# Substitutions in a minibinder against a Bacteriovorax DUF192 protein

The target is a DUF192 domain-containing protein from Bacteriovorax sp. Seq25_V. The site combines a largely hydrophobic strand near its N-terminus with a neighboring surface of aromatic and polar residues.

Target sequence: MNINISKPSHLLTIFLCIFFNTLDVNAQFLNSSRGSSELIAPNGHIISVSFAISNEEKTKGLSGLHPSKMKFNEGLFFVYNNMSSKTFWMPNTYFNLDIIFLDLNMKVVGLEKNVQHFKGREPIKSIPVTPTYYSAHVLELHAGEADKYKIELGSVLKWKKYPYFLSRPHSP

Starting binder, 80 residues: ARELPPIESDAPPEEIADELARELAKGIRLARAMGERPLPVFLMKEGEPSPEQVGRFDLSESEEEILRRFREAALRYLRR

Predicted structure:
Amino acid sequence: MNINISKPSHLLTIFLCIFFNTLDVNAQFLNSSRGSSELIAPNGHIISVSFAISNEEKTKGLSGLHPSKMKFNEGLFFVYNNMSSKTFWMPNTYFNLDIIFLDLNMKVVGLEKNVQHFKGREPIKSIPVTPTYYSAHVLELHAGEADKYKIELGSVLKWKKYPYFLSRPHSP
Amino acid sequence: ARELPPIESDAPPEEIADELARELAKGIRLARAMGERPLPVFLMKEGEPSPEQVGRFDLSESEEEILRRFREAALRYLRR
């Protein structure tokens, strides 16, 4: 018929997933050298966020963190200064999360509610993996917090004071 | 949670396995810095419901040996 089926013509998208077993739980969640910042939610409530900026910080995420170390008014904000395809997963993540995908203007372009934890003793095939979203930043909250804050697709989150290291045209 | 960065390629399986091994090398170095033992490693093609374990590596072995064994497992996975 029409094509040479033996020709490699397909893009394969594949993920390398590394499962870290040993976790450091002695650090205070919001005690980073970059400090914390405050987001204003759509309903006016304040979310205090720590940042994941370096590759090491993003690779760790909330893995290994005991749920008592992140308060319900707190979140982890992953900084990506460019739009790209993002997929997240829950290895050694000990509590359920709301995962919020943001564009560069802080508009919600993806929202995964109540993503299930994975403590490392469950079957591997049960590790939650989000769909892929085209986004920049990602915000992680305790499950239920997005509803509490009235965060929905298309919501715009605002900084109380804009962090100097985010997506600015010139260095501070 | 944490990001799963995609690798997109139309290359033959051998070249994709090499690229995956280069990415695993970065993961091994991070894992050693964090004190991880052992290191379970998974692959997942887009559209599959869950990751599949392709190795569980003892980080007391050399990086070169781990990557060699991983590459063989990755090739088997990619060729299915």
């Amino acid at each position: 018929m029409n094509i040479n089926i033996s020709k490699p013509s397909h893009l394969l998208t594949i993920f390398l997933c590394i499962f870290f077993n040993t976790l450091d739980v002695n650090a205070q969640f919001l005690n980073s050298s970059r400090g914390s910042s405050e987001l204003i939610a759509p309903n006016g409530h304040i979310i205090s966020v720590s940042f994941a900026i370096s590759n090491e910080e993003k690779t760790k995420g909330l893995s290994g963190l005991h749920p008592s170390k992140m308060k319900f008014n707190e979140g982890l904000f992953f900084v990506y200064n460019n739009m790209s395809s993002k997929t997240f997963w829950m290895p050694n993540t000990y509590f359920n999360l709301d995962i919020i995908f943001l564009d560069l203007n802080m508009k919600v372009v993806g929202l995964e509610k109540n993503v299930q934890h994975f403590k490392g003793r469950e079957p591997i095939k049960s590790i939650p993996v989000t769909p892929t979203y085209y986004s920049a930043h990602v915000l992680e909250l305790h499950a239920g917090e997005a509803d509490k804050y009235k965060i929905e697709l298309g919501s715009v989150l605002k900084w109380k004071k804009y962090p100097y290291f985010l997506s600015r045209p010139h260095s501070p | 949670a944490r990001e799963l960065p995609p690798i997109e390629s139309d290359a033959p399986p051998e070249e994709i396995a090499d690229e995956l091994a280069r990415e695993l090398a970065k993961g091994i170095r991070l894992a050693r810095a964090m004190g991880e033992r052992p290191l379970p490693v998974f692959l997942m093609k887009e559209g599959e419901p869950s990751p599949e374990q392709v190795g569980r590596f003892d980080l007391s072995e050399s990086e070169e040996e781990i990557l060699r064994r991983f590459r063989e497992a990755a090739l088997r996975y990619l060729r299915r």

Two binder strands pair with the target's Leu12–Phe19 stretch, while the binder's N-terminal loop lies against target Thr87–Pro91. All structures and effects here are computed predictions, and none has been measured. Each round modifies the best design so far, called the parent.

## Round 1: R2W/L24V

Binder Arg2 hydrogen-bonds to the target backbone at Ile18 and Thr59, and Leu24, in the first helix, touches Ile18. Consider R2W/L24V, which is predicted to worsen binding greatly. No reliable complex emerges, so neither the bulkier tryptophan nor the shorter valine can be singled out.

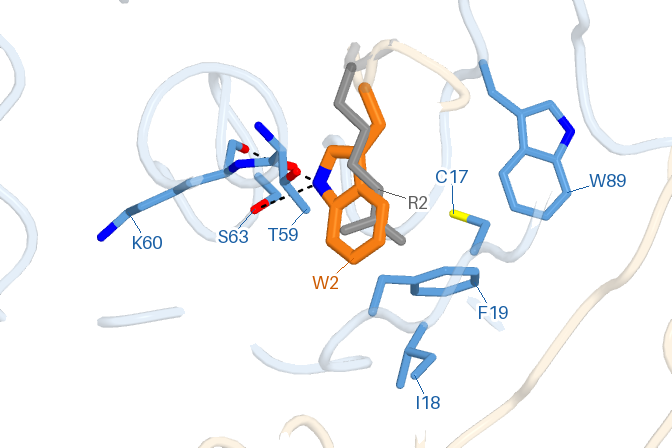
R2W near target Ile18, Thr59 and Trp89, with the old side chain gray, the new one orange and target residues blue. Only one of the repeated predictions is pictured each time, with dashes for its possible hydrogen bonds; some don't hold up in repeat predictions, and the text doesn't count them.

## Round 2: R2L/E36L

Like Arg2, binder loop residue Glu36 hydrogen-bonds to the target backbone, in its case at Asn21 and Thr22. The predicted effect of R2L/E36L on binding is strongly unfavorable. The binder's placement becomes uncertain, perhaps because leucine side chains cannot supply either set of bonds.

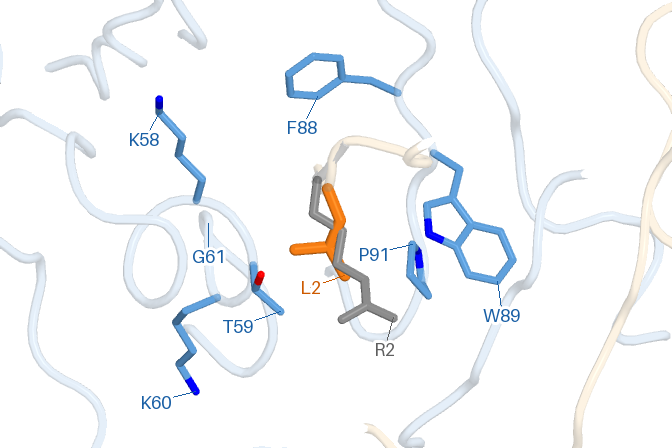
R2L beside target Thr59, Trp89 and Pro91.

## Round 3: L4Y/P6D

Binder Leu4 nestles among target Phe15, Cys17, Thr87 and Trp89, and Pro6, in the first strand, rests on Phe15. With L4Y/P6D, the binder is expected to bind far less tightly. There is no trustworthy pose, but added bulk and charge may both suit this greasy patch poorly.

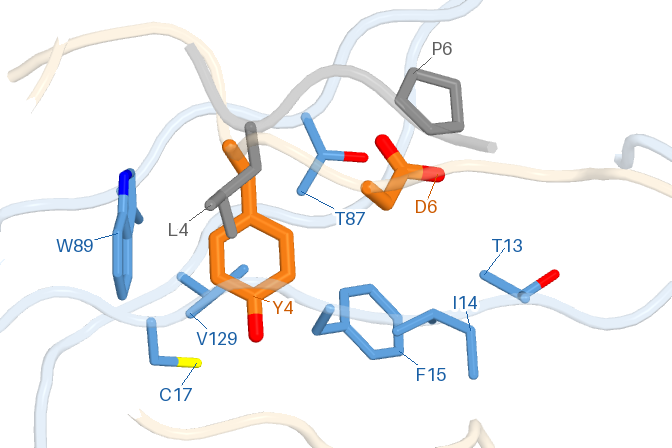
L4Y/P6D near target Phe15, Cys17 and Trp89.

## Round 4: R2Y/G27A

Binder Arg2 also lies against target Phe20 and Pro91, while helical Gly27 only grazes Ile18 and Phe20. It would seem that R2Y/G27A leaves predicted affinity lower. Tyr2 bonds to target Ile18 and Trp89, and Ala27 meets Ile18. Those contacts may not repay the lost hydrogen bonds to target Thr59 and, from binder Pro40, to Phe19.

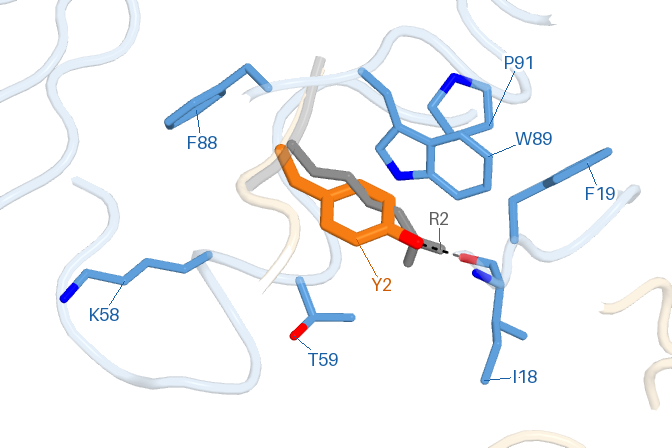
R2Y among target Ile18, Thr59, Trp89 and Pro91.

## Round 5: L43Y/Q53R

Leu43, in the binder's second strand, touches target Ile14 and Leu16; Gln53, in the third, has no steady partner. Here's what L43Y/Q53R does in the model: it sharply lowers affinity. Tyrosine might crowd the paired strands, but no dependable structure is available to show it.

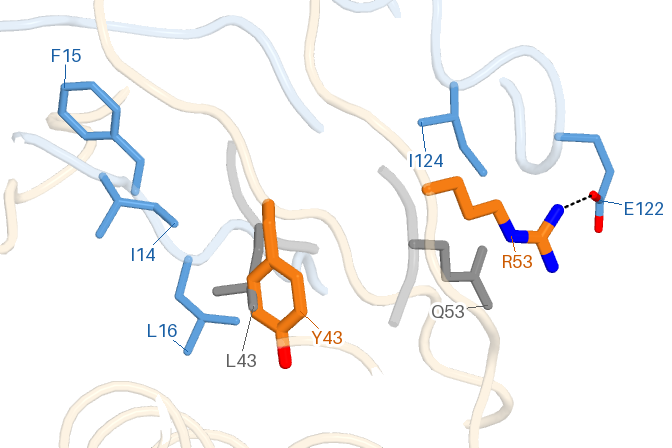
L43Y/Q53R with target Ile14, Leu16 and Ile124.

## Round 6: A1R/E8K

Binder Ala1 sits against target Phe88 and Met90, and strand residue Glu8 hydrogen-bonds to target Thr13. Consider A1R/E8K, which is modelled as binding much more weakly. Both substitutions add long, positive side chains, but without a credible pose the cause stays open.

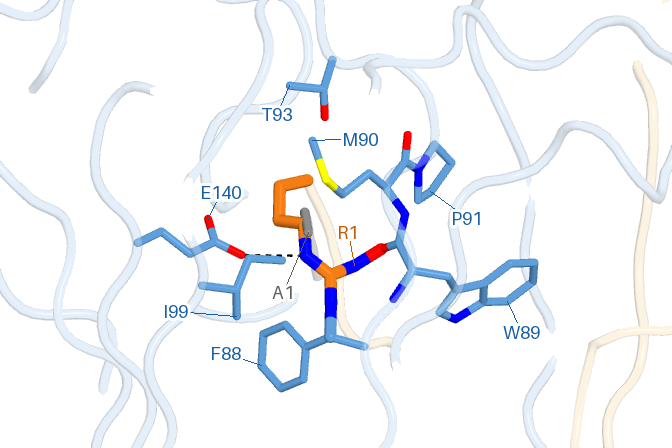
A1R near target Phe88, Met90 and Glu140.

## Round 7: M44S

Met44, in the binder's second strand, pairs its backbone with target Phe15 and contacts both Phe15 and Val129. The computed effect of M44S on binding is unfavorable. Serine keeps the Phe15 interactions but loses Val129, and binder Glu8 loses its bond to Thr13. Methionine's nonpolar reach probably matters here.

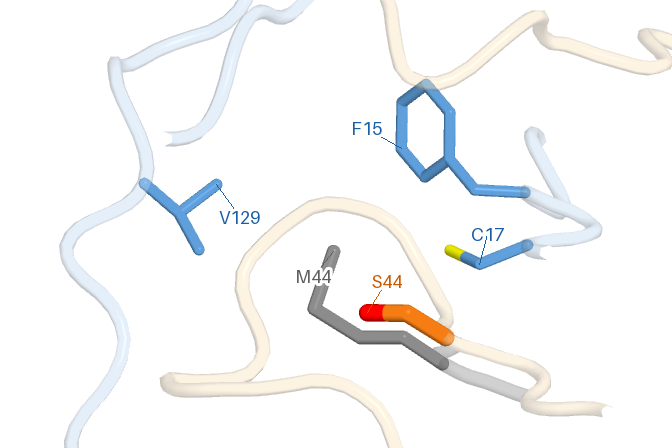
M44S with target Phe15, Cys17 and Val129.

## Round 8: P51K/F70H

Binder loop residue Pro51 touches target Cys17, Trp89 and Val129, and Phe70, in the second helix, covers Leu16. With P51K/F70H, binding is expected to be far weaker. The complex is poorly defined, plausibly because both replacements bring polar groups to hydrophobic partners.

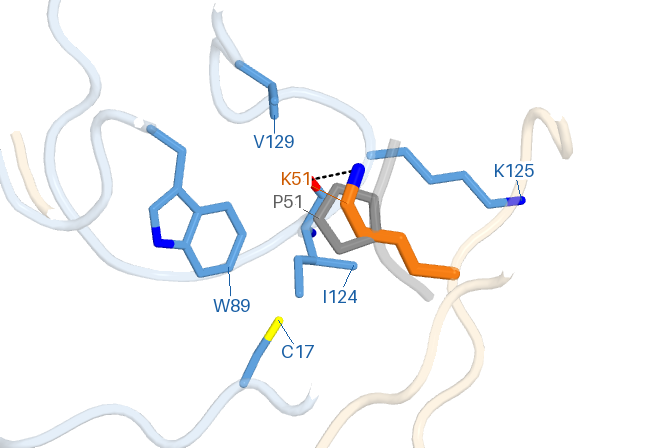
P51K near target Cys17, Trp89 and Val129.

## Round 9: L4Q

This time binder Leu4 changes alone, within the cluster around target Phe15 and Trp89. L4Q appears to leave predicted affinity much lower. No convincing pose remains. Glutamine is roughly leucine's size, so the cost of burying its amide is a likely explanation.

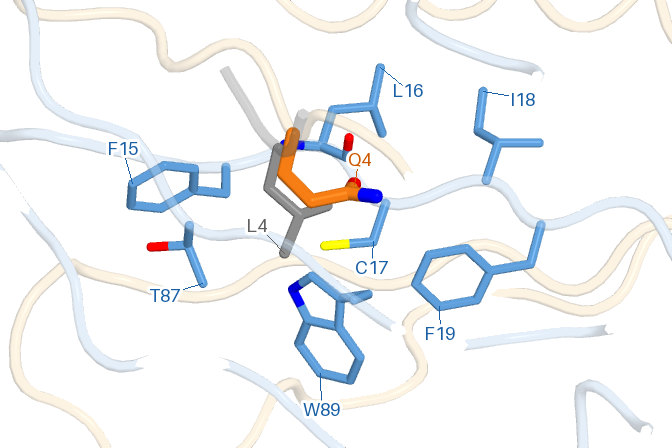
L4Q among target Phe15, Cys17, Thr87 and Trp89.

## Round 10: A1I/E3F

Binder Ala1 and Glu3 both touch target Phe88, and Glu3 hydrogen-bonds to Tyr80. Here's what A1I/E3F is predicted to do: lower affinity steeply. The binder cannot be placed reliably; this loop may lack room for one or both larger hydrophobes.

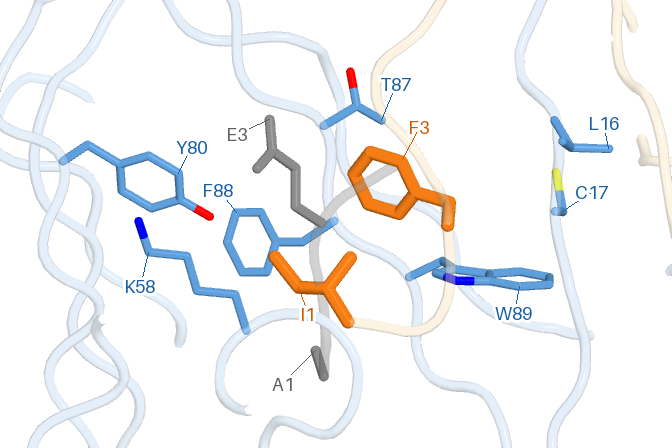
A1I/E3F laid onto the parent's pose, near target Lys58, Tyr80 and Phe88.

## Round 11: R2K

Lysine preserves the charge of binder Arg2, which bonds to the target backbone at Ile18 and Thr59. Consider R2K, which is predicted to leave binding about the same. Lys2 loses both bonds but retains contact with Thr59 and Pro91 and backbone pairing with Trp89. Arginine's extra bonds seem dispensable, though the parent stays.

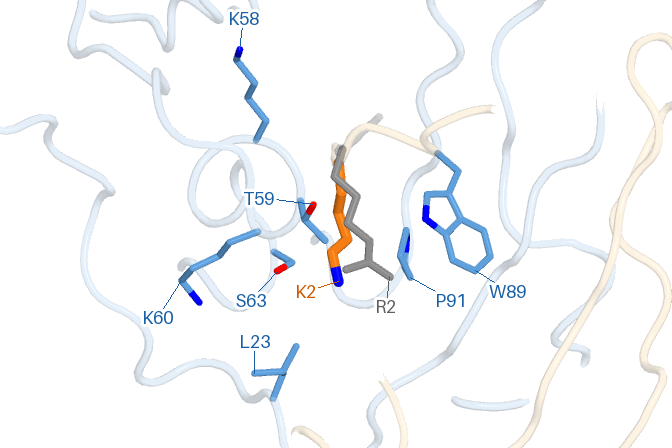
R2K beside target Thr59, Trp89 and Pro91.

## Round 12: R2Q

Glutamine offers a shorter, neutral alternative where binder Arg2 meets target Ile18, Phe20, Thr59 and Pro91. The modelled effect of R2Q on binding is favorable, and it becomes the parent. Gln2 keeps the bonds to target Thr59 and Trp89 and adds one to Ser63. A well-placed amide may be worth more here than positive charge.

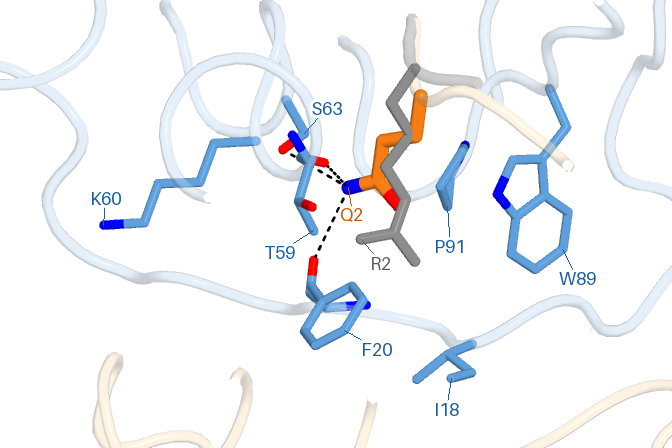
R2Q with target Thr59, Ser63 and Trp89.

## Round 13: L4I/F42E

Binder Leu4 shares target Cys17 and Trp89 with Phe42, a second-strand residue that also touches Phe19 and Ile124. With L4I/F42E, the binder is expected to hold far less tightly. Ile4 keeps leucine's partners, whereas Glu42 loses Phe19 and Trp89. Elsewhere, backbone bonds form but some packing against target Leu12 and Ile14 disappears. A carboxylate in hydrophobic surroundings is the likelier culprit, although it is not tested alone.

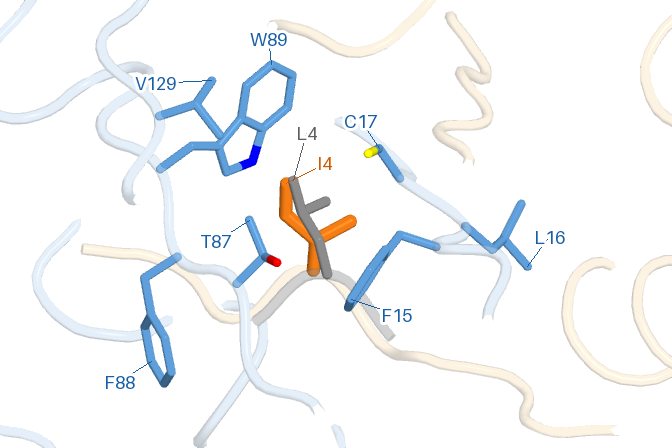
L4I among target Phe15, Cys17 and Trp89.

## Round 14: L4M/P5I

Binder Leu4 contacts the target's Phe15/Trp89 cluster, while Pro5 only brushes Ile14 and Phe15. It would seem that L4M/P5I leaves computed affinity higher, and both carry forward. Met4 additionally reaches target Val129. Ile5 contacts target Leu16 and pairs with its backbone, probably using the NH that proline lacks. Either could explain the gain, which comes despite Gln2 losing its bond to target Thr59.

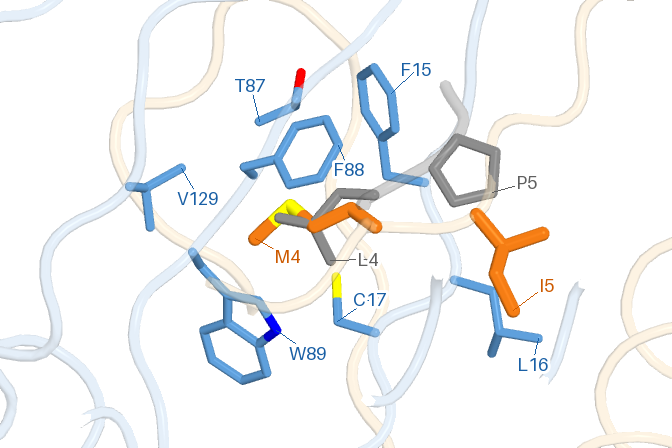
L4M/P5I with target Phe15, Leu16, Trp89 and Val129.

## Round 15: Q2N/S50D

Binder Gln2 hydrogen-bonds to target Ser63, and loop residue Ser50 skims target Lys125. Here's what Q2N/S50D does to predicted affinity: it lowers it. Asp50 contacts Lys125 and Asn2 bonds to the Thr59 backbone, but the Ser63 bond goes, as does binder Pro40's pairing with target Phe19. Asparagine may be too short.

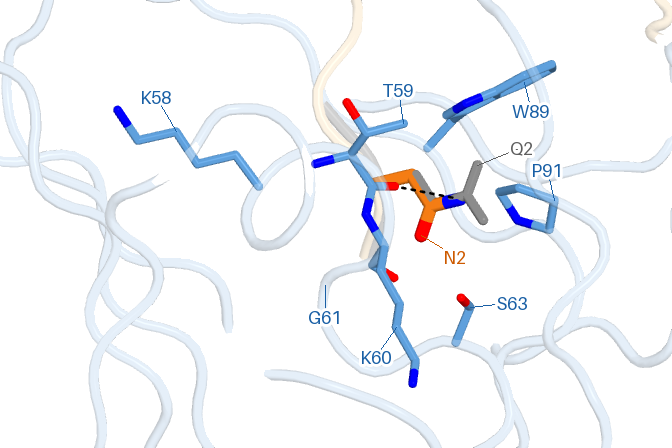
Q2N near target Thr59, Ser63 and Pro91.

## Round 16: E3A/L43I

Binder Glu3 touches target Lys58, Tyr80 and Phe88, and Leu43 rests on target Leu16. The predicted effect of E3A/L43I on binding is favorable, so both join the parent. Ala3 gives up Tyr80 but keeps its backbone bond to Lys58, and Ile43 hardly meets the target. These local contacts don't explain the gain. It may come from nearby adjustments: binder Ala1 bonds to target Leu62, and binder Ile16 and Pro51 pick up target Ile14 and Cys17, respectively.

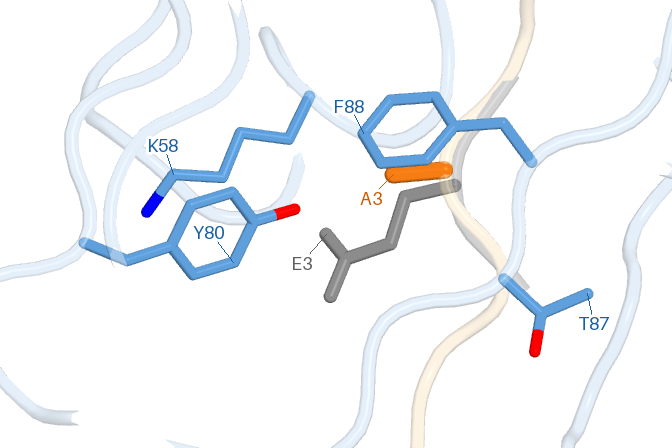
E3A with target Lys58, Tyr80 and Phe88.

## Round 17: E8P/L30K

Binder Glu8 now touches target Thr13 and bonds to Ser85, while helical Leu30 lies against target Phe20 and Glu56. With E8P/L30K, the binder is expected to bind about as tightly, and the parent stays. Pro8 loses glutamate's contacts, Lys30 keeps leucine's, and binder Met34 and Glu46 gain contacts with target Thr22 and Thr13. The changes may be minor or may cancel.

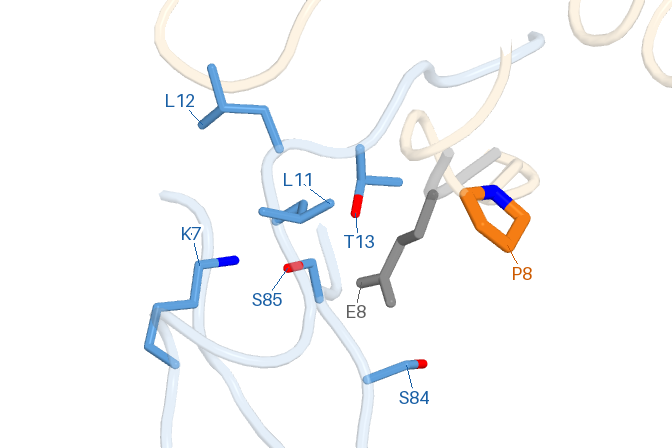
E8P near target Leu12, Thr13 and Ser85.

## Round 18: E8S

Here binder Glu8, with its bonds to target Ser85, is replaced alone. E8S seems to leave modelled affinity about where it was, and is not kept. Ser8 bonds to target Thr13 instead, while binder Ser50 loses contact with Lys125. One polar contact apparently stands in for another.

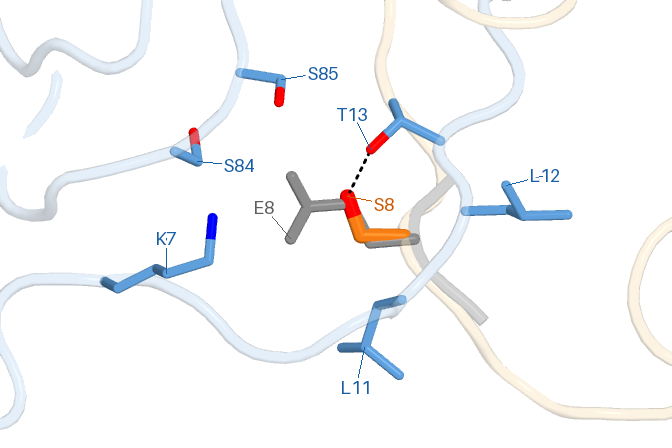
E8S near target Thr13 and Ser85.

## What this target wants from a binder

The best design comes from round 16. It carries R2Q/E3A/L4M/P5I/L43I, has a confidently modelled interface, and is predicted to bind far better than the start.

Final sequence: AQAMIPIESDAPPEEIADELARELAKGIRLARAMGERPLPVFIMKEGEPSPEQVGRFDLSESEEEILRRFREAALRYLRR

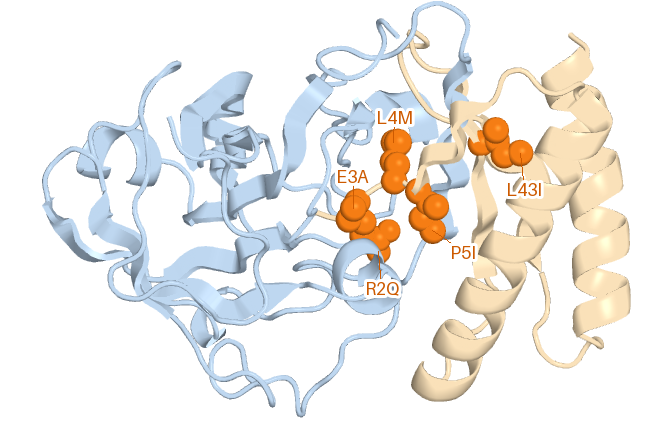
The final complex, with the target pale blue, the binder pale orange and side chains that differ from the start as orange spheres.

The predictions favor backbone pairing along the target's Leu12–Phe19 strand, through binder positions 5, 7 and 9 and positions 40, 42, 44 and 46. They also favor nonpolar cover over it: binder Met4, Phe42, Met44 and Pro51 around target Phe15, Cys17, Trp89 and Val129, with Ile5 and Phe70 on Leu16.

In the binder's N-terminal loop, the preferred arrangement is a glutamine at position 2 that reaches target Ser63, flanked by alanines whose backbones bond to the target. Position 8 is more permissive.

The clearest things to avoid are a polar side chain at position 4 and a short polar one at 44. Bulky residues at 1–3 or 43, charge at 42 or 51, and loss of Glu36's hydrogen bonds also look unfavorable, though that evidence comes only from paired substitutions.